# Mutating an antibody Fv against an HPr family protein

The target was an HPr family phosphocarrier protein from Bacillaceae. The site was a patch of beta strands and neighboring loops, with hydrophobic side chains bordered by polar and charged ones.

Target sequence: MKVIQSKSFTYKEPINLEKVYQLFNKVKSYQSNLFLCKNGLFTKGKTLVSLVSFFLTLRKGDSFVLILEGIDADQAVEVLADF

Starting Fv: VH: EVQLQESGPSLVKPSQTLSLTCSVTGDSFTGGAWSWIRKFPGNKLEYMGYISNGDKTEYHPSLKSRISITRDTSKNQHYLQLSSVTTEDTATYYCANGNLYYWGEGTLVTVSA VL: DIVLTQSPATLSVTPGDSVSLSCRASQSVNVILHWYQQKSHESPRLLIKYAQLLMSGIPSRFSGSGSGTDFTLSINSVETEDFGMYFCQQARYSPVTFGGGTKLEIK

The predicted pose of the binder on its target:
Amino acid sequence: MKVIQSKSFTYKEPINLEKVYQLFNKVKSYQSNLFLCKNGLFTKGKTLVSLVSFFLTLRKGDSFVLILEGIDADQAVEVLADF
Amino acid sequence: EVQLQESGPSLVKPSQTLSLTCSVTGDSFTGGAWSWIRKFPGNKLEYMGYISNGDKTEYHPSLKSRISITRDTSKNQHYLQLSSVTTEDTATYYCANGNLYYWGEGTLVTVSA
Amino acid sequence: DIVLTQSPATLSVTPGDSVSLSCRASQSVNVILHWYQQKSHESPRLLIKYAQLLMSGIPSRFSGSGSGTDFTLSINSVETEDFGMYFCQQARYSPVTFGGGTKLEIK
């Protein structure tokens, strides 16, 4: 379904806050909403603080999912290719 | 609040084309994605497909040869066409928005000789 | 296609009971699983998306859990308005698929 796009990740190294900031700004230019999920925990990516807080909860080896939902999700998901 | 309403014939003969209209009111039609879902006798739901910006479509693979979803943004309507119907296409047809949050009331379409 | 198996097919309860409805996916759908309620002569209503996110206006007695292949919809203290059909739906893989439903009925 093109209005819901997702990408799975494994957390391998300490968070790069610049990458999180770039993610937030790039996604903000789309109409799609960002959601973040780890081990069934669910976070809405409405603010930079919420994104940073989510990434600060991760431990090496954790799996997490970024979800984009919206009319342009199939375009917005390309932002995740370099993350 | 967004409202959706299906309209079209309730009876279609085998081999004909089923044609339905979904009218959307209350919110911006432009920039949205619009879906069709059907419920068969016995409560089985099937996602049929959707249309989005730039008239991009995605269809259920089993329907791809027979289905067409189109839209007219000036009328705030989107349309379902399903060709070569059989009695197995008898179902209640729903239109919905792209994330399936808003649903129409549904319309029963019976395919019978 | 991802098959979603809901159990039980029918669940008969008295108002005030607490219940759990199961949805099992044939492959992992991660958390991209949604729950709908459909009462007689009504359209489906989205209750929960992404396994656990309760939609606005849905009573807090509803909750969802699970990830991967095993998911649960829970209703604490069933109300008379809760009787009807419940469907799970996955949206991780095309085609989007629904479960066969669980009927919640009065005992």

All structures and binding effects here are computational estimates, still to be tested by experiment. Numbering is sequential along each chain. Antibody residues are marked HC (heavy chain) or LC (light chain), and unmarked residues belong to the target.

In the starting model, LC Y50 lay across I4, F35, F42, I67 and E69, hydrogen bonding to E69, which also formed a salt bridge with LC K49. The heavy chain reached M1, K2 and I71. Each candidate was built from, and compared with, the working design, meaning the strongest prediction up to that point.

1. HC K56H with LC L53M was predicted to bind far worse. HC K56, in CDR-H2, had brushed K2 and D74, while LC L53, in CDR-L2, had rested against F42 and K44. Histidine gives up most of lysine's positive charge, which may matter near an aspartate. However, the candidate had no reliable binding pose, so neither mutation could be singled out.

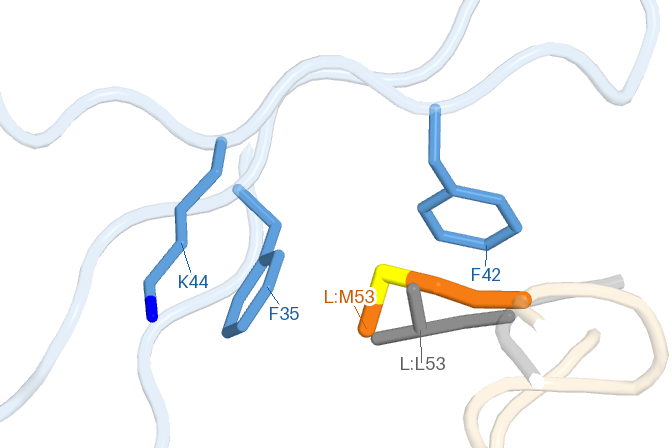
LC L53M beside F35, F42 and K44, with the old side chain in gray, the new one in orange and target residues in blue. Here and below, any dashes link polar atoms that lie close in one sampled model; the text follows the consensus of the predictions, so the two can differ.

2. HC G31M with LC L53G gave a large predicted loss. Glycine removed the leucine side chain that had covered F42 and K44, and methionine added bulk in CDR-H1, where HC G31 had only grazed I71. Lost hydrophobic contact is a plausible cause, though the model could not place this candidate with confidence.

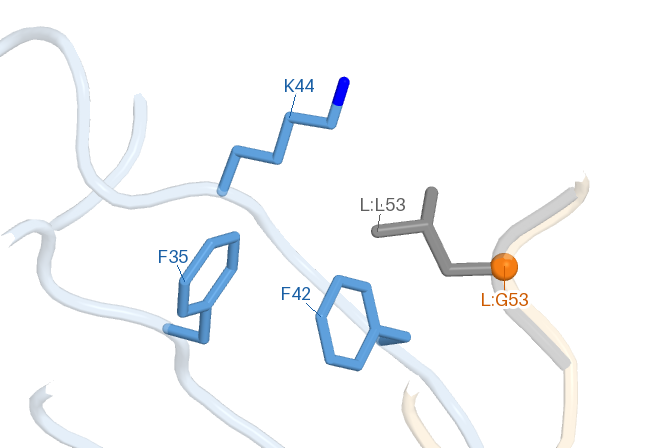
LC L53G, overlaid on the working design's pose, near F35, F42 and K44.

3. For HC G32L/G98T, predicted binding fell sharply. HC G32 had sat at the edge of I71, and HC G98, in CDR-H3, just within reach of M1 and V3. Glycine fits tight spaces and allows unusual backbone angles, so either replacement might have distorted its loop. No dependable complex emerged to check this.

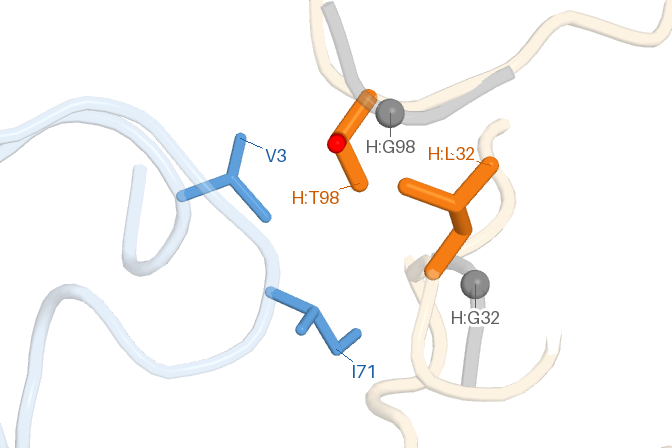
HC G98T and HC G32L, superimposed on the working design's pose, with V3 and I71.

4. LC V31W/Q52M was expected to bind much worse. LC V31, in CDR-L1, had nestled against C37, and LC Q52 had touched F42 and hydrogen bonded to the G40 backbone. Tryptophan may have been too large, and methionine lacks glutamine's hydrogen-bonding amide, but the new pose was too uncertain to interpret.

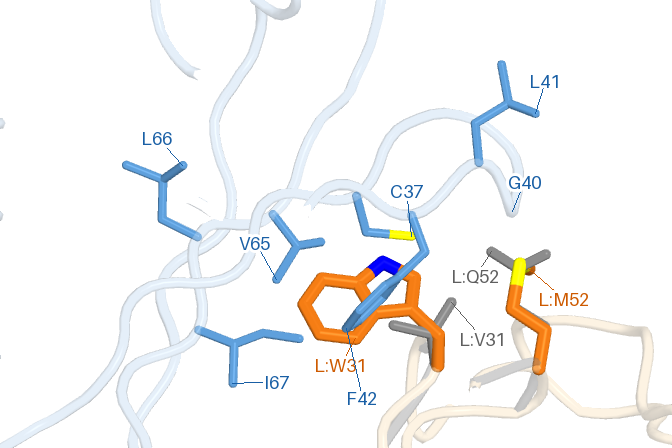
LC V31W/Q52M, placed on the working design's pose, among residues including C37, G40, F42 and V65.

5. HC G31E with LC R92A brought a steep predicted loss. The old contacts were faint: HC G31 with I71, and LC R92, in CDR-L3, with S8. Together the mutations made the Fv more negative, but the contacts did not explain so large a drop, and no convincing pose was found.

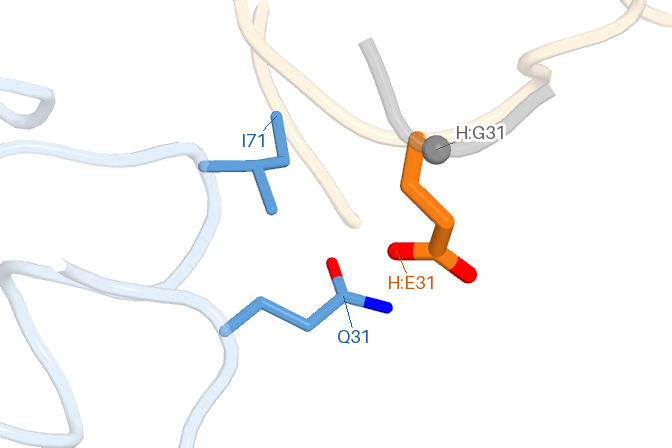
HC G31E, overlaid on the working design's pose, near Q31 and I71.

6. HC Y50W/N53D was predicted to bind far worse. In CDR-H2, HC Y50 had leaned on K2 and hydrogen bonded to its backbone, while HC N53 lay against I71. A larger ring without the hydroxyl, or a charge beside isoleucine, could have upset this edge. The modelled placement was unreliable, and the starting Fv remained the working design.

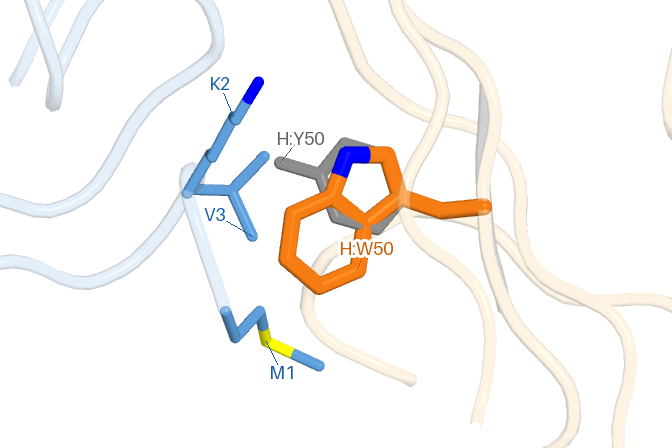
HC Y50W, set onto the working design's pose, with M1, K2 and V3.

7. LC L53M/R92E gave a predicted gain and became the working design. LC M53 lay against F35 and F42, where leucine had met F42 and K44; flexible methionine often fits well against aromatic rings. LC E92 hydrogen bonded to S6, replacing arginine's glancing contact with S8. Elsewhere, HC Y101 gained close contact and a hydrogen bond with E69, while the bonds from HC Y50 and LC Q52 to the target backbone disappeared. The credit could not be divided, but LC L53M was evidently acceptable here, suggesting that the first candidate suffered from HC K56H or from that pairing.

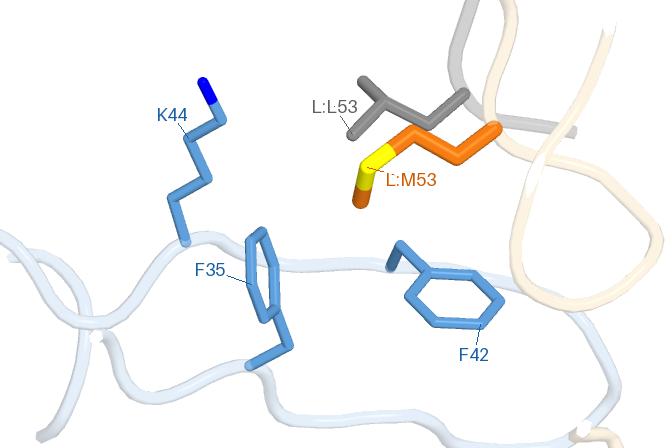
LC L53M next to F35, F42 and K44.

8. With LC V31Y/Y50V came a large predicted loss. Valine at LC 50, in CDR-L2, could neither hydrogen bond to E69 nor be expected to span the hydrophobic patch as tyrosine had. Meanwhile, a bulky ring replaced LC V31, which had been lightly touching C37, F42 and I67. Either could have hurt, and no trustworthy pose resulted.

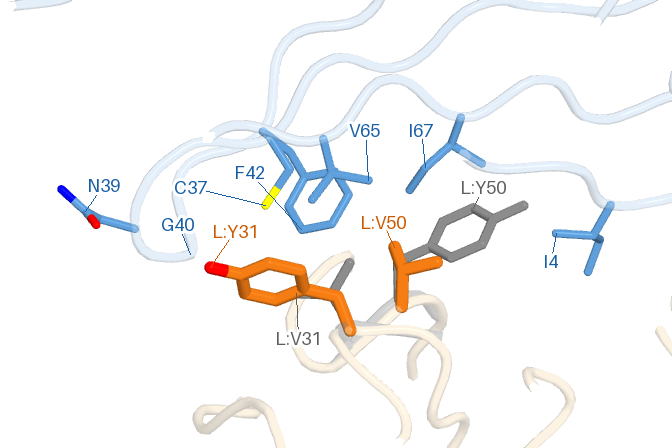
LC Y50V and LC V31Y, overlaid on the working design's pose, with residues including I4, C37, F42 and I67.

9. HC G31N/S52K was predicted to bind better, and both mutations were carried forward. HC S52, in CDR-H2, had made no lasting contact. Lysine lay along I71, hydrogen bonded to its backbone and formed a salt bridge with D74, using both its hydrocarbon stem and its charged tip. HC N31 only grazed I71, as glycine had, so the lysine was the likelier contributor, although it was never tested alone.

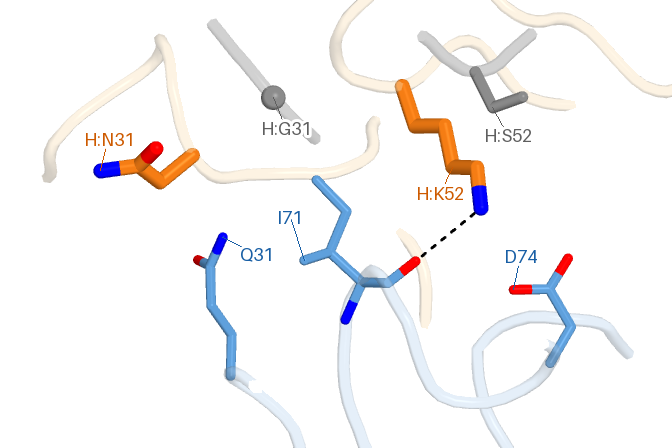
HC S52K and HC G31N with Q31, I71 and D74.

10. HC G54D with LC N30L produced a predicted gain, making it the new working design. LC N30, in CDR-L1, had by then only skimmed S6 and S8. Leucine settled against S8 and V65, a reasonable hydrophobic match for the valine. LC V31 and LC Y50 also drew into closer contact with C37 and E69, respectively. HC 54 had no persistent target contact before or after, which pointed to the leucine without proving it responsible.

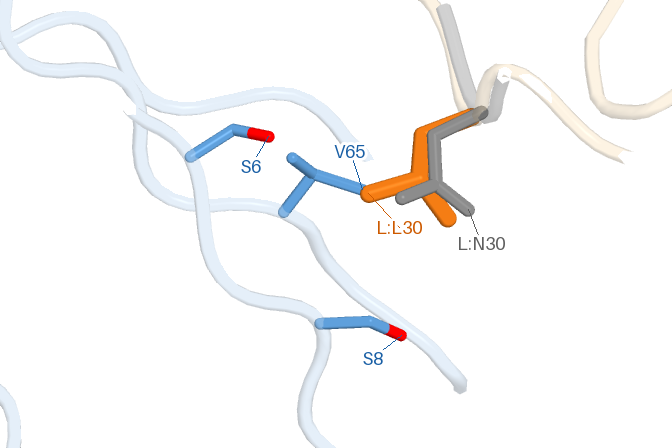
LC N30L beside S6, S8 and V65.

11. HC G32Q with LC Q52A left predicted binding about the same and was not kept. HC Q32 brushed I71 just as glycine had. LC A52 only skirted G40 and F42, giving up glutamine's firmer contact with F42. Unless the effects cancelled, that contact mattered little, and glycine was not essential at HC 32.

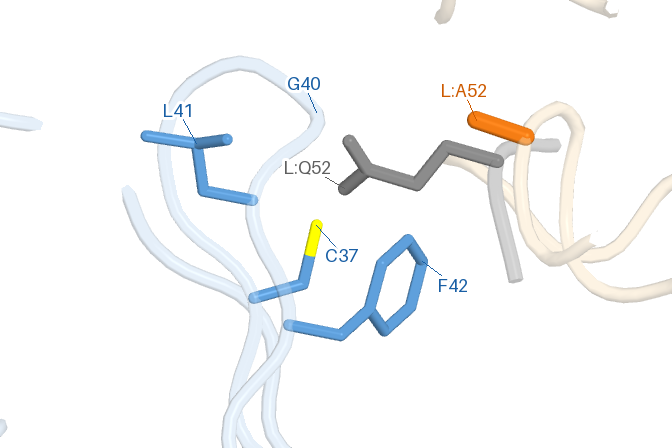
LC Q52A near C37, G40, L41 and F42.

12. LC Y50I/S94N was predicted to bind much worse. Isoleucine still reached I4, F35, F42 and I67, but lost both the contact and the hydrogen bond with E69. LC N94, in CDR-L3, hydrogen bonded to the backbone of M1, which serine had hardly reached. LC I32 picked up I4, while LC L30 lost V65. Hydrophobic coverage alone seemed insufficient at LC 50, though the second mutation clouded that inference.

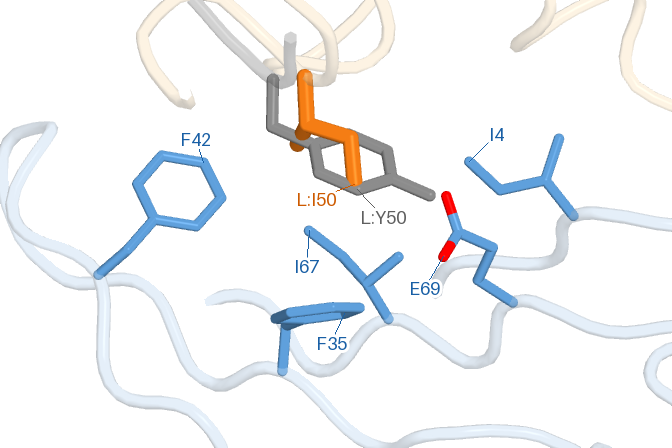
LC Y50I with I4, F35, F42, I67 and E69.

13. HC G98T with LC V31L led to a large predicted loss. Both larger side chains made more contact: HC T98 pressed against M1 and V3, and LC L31 added V65 to C37. LC I32 also gained I4. Yet HC L100 lost M1 and LC L30 lost V65, suggesting that the newcomers displaced their neighbors. Both mutations echoed earlier losses involving extra bulk at these positions.

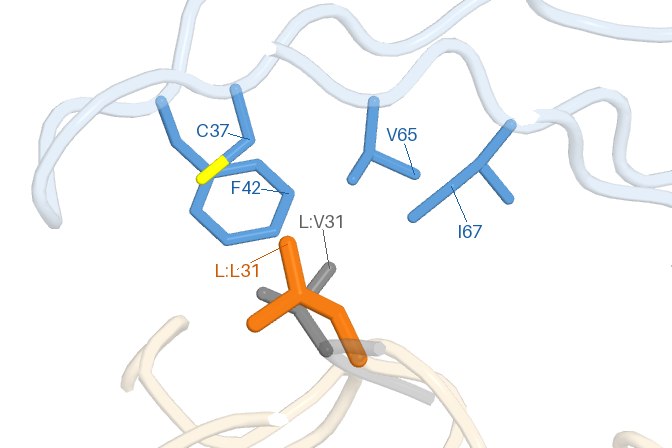
LC V31L among C37, F42, V65 and I67.

14. HC N31E/L100Y was expected to bind worse. Glutamate lost asparagine's light contact with V3 and I71, and tyrosine, in CDR-H3, lost leucine's contact with M1. HC Y101 also let go of E69, and LC A91 of M1. The larger ring may have rearranged CDR-H3, although glutamate at HC 31 had also appeared in an earlier predicted loss.

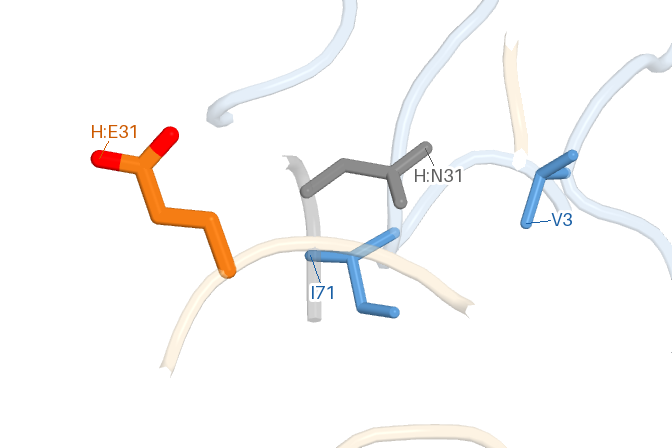
HC N31E near V3 and I71.

15. HC Y101M with LC Y50W resulted in a predicted loss. Methionine no longer engaged E69, which HC Y101 had touched and hydrogen bonded. Tryptophan covered the same residues as LC Y50 but made no hydrogen bond to E69. HC Y47 gained contact with M1, yet E69 had lost both tyrosine hydroxyls, a likely reason for the decline.

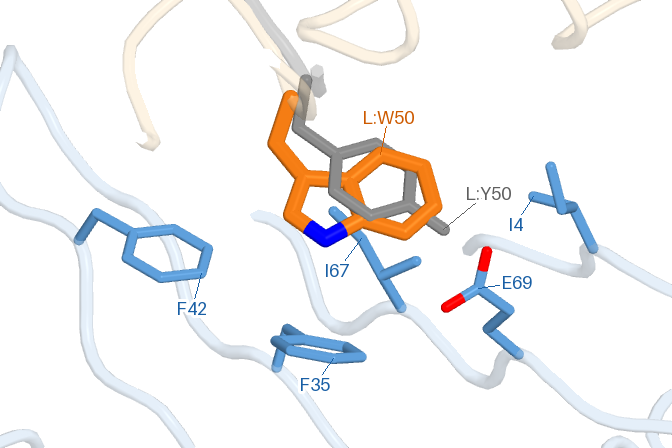
LC Y50W with I4, F35, F42, I67 and E69.

The best design overall was candidate 10, carrying HC G31N/S52K/G54D and LC N30L/L53M/R92E. It was predicted to bind far better than the starting Fv, with a confidently modelled interface.

Final Fv: VH: EVQLQESGPSLVKPSQTLSLTCSVTGDSFTNGAWSWIRKFPGNKLEYMGYIKNDDKTEYHPSLKSRISITRDTSKNQHYLQLSSVTTEDTATYYCANGNLYYWGEGTLVTVSA VL: DIVLTQSPATLSVTPGDSVSLSCRASQSVLVILHWYQQKSHESPRLLIKYAQMLMSGIPSRFSGSGSGTDFTLSINSVETEDFGMYFCQQAEYSPVTFGGGTKLEIK

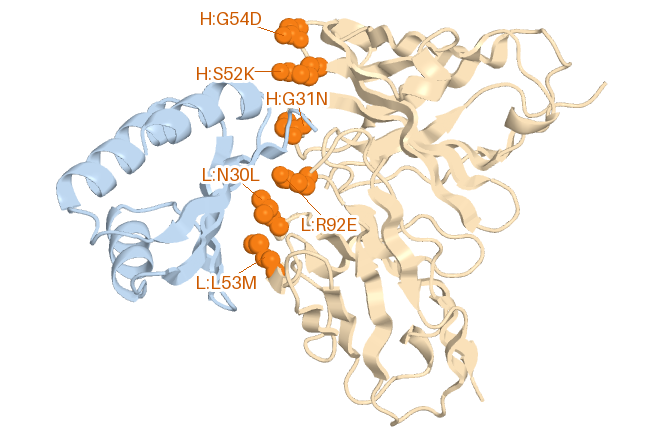
The whole final complex, with the target in pale blue, the Fv in pale orange and side chains that differ from the start as orange spheres.

For this target, the predictions favor a binder that covers the hydrophobic strands while satisfying E69. Tyrosine at LC 50 did both, spanning I4, F35, F42 and I67, with HC Y101 and LC K49 as further partners for the glutamate. Around that center, they favor medium-sized hydrophobic side chains: LC M53 at F35 and F42, LC L30 at V65, LC V31 at C37, LC I32 at I67, and HC L100 at M1, alongside LC A91 and LC V96. At the rim, they favor a long cationic side chain at HC 52 for I71 and D74, and a hydrogen bond acceptor at LC 92 for S6.

The predictions argue against removing the hydroxyls that meet E69, stripping the side chain from LC 53, placing glutamate at HC 31, or adding bulk at LC 31, HC 98 or HC 100. Because every candidate paired two mutations, these preferences remain inferences, best supported where the same pattern recurred.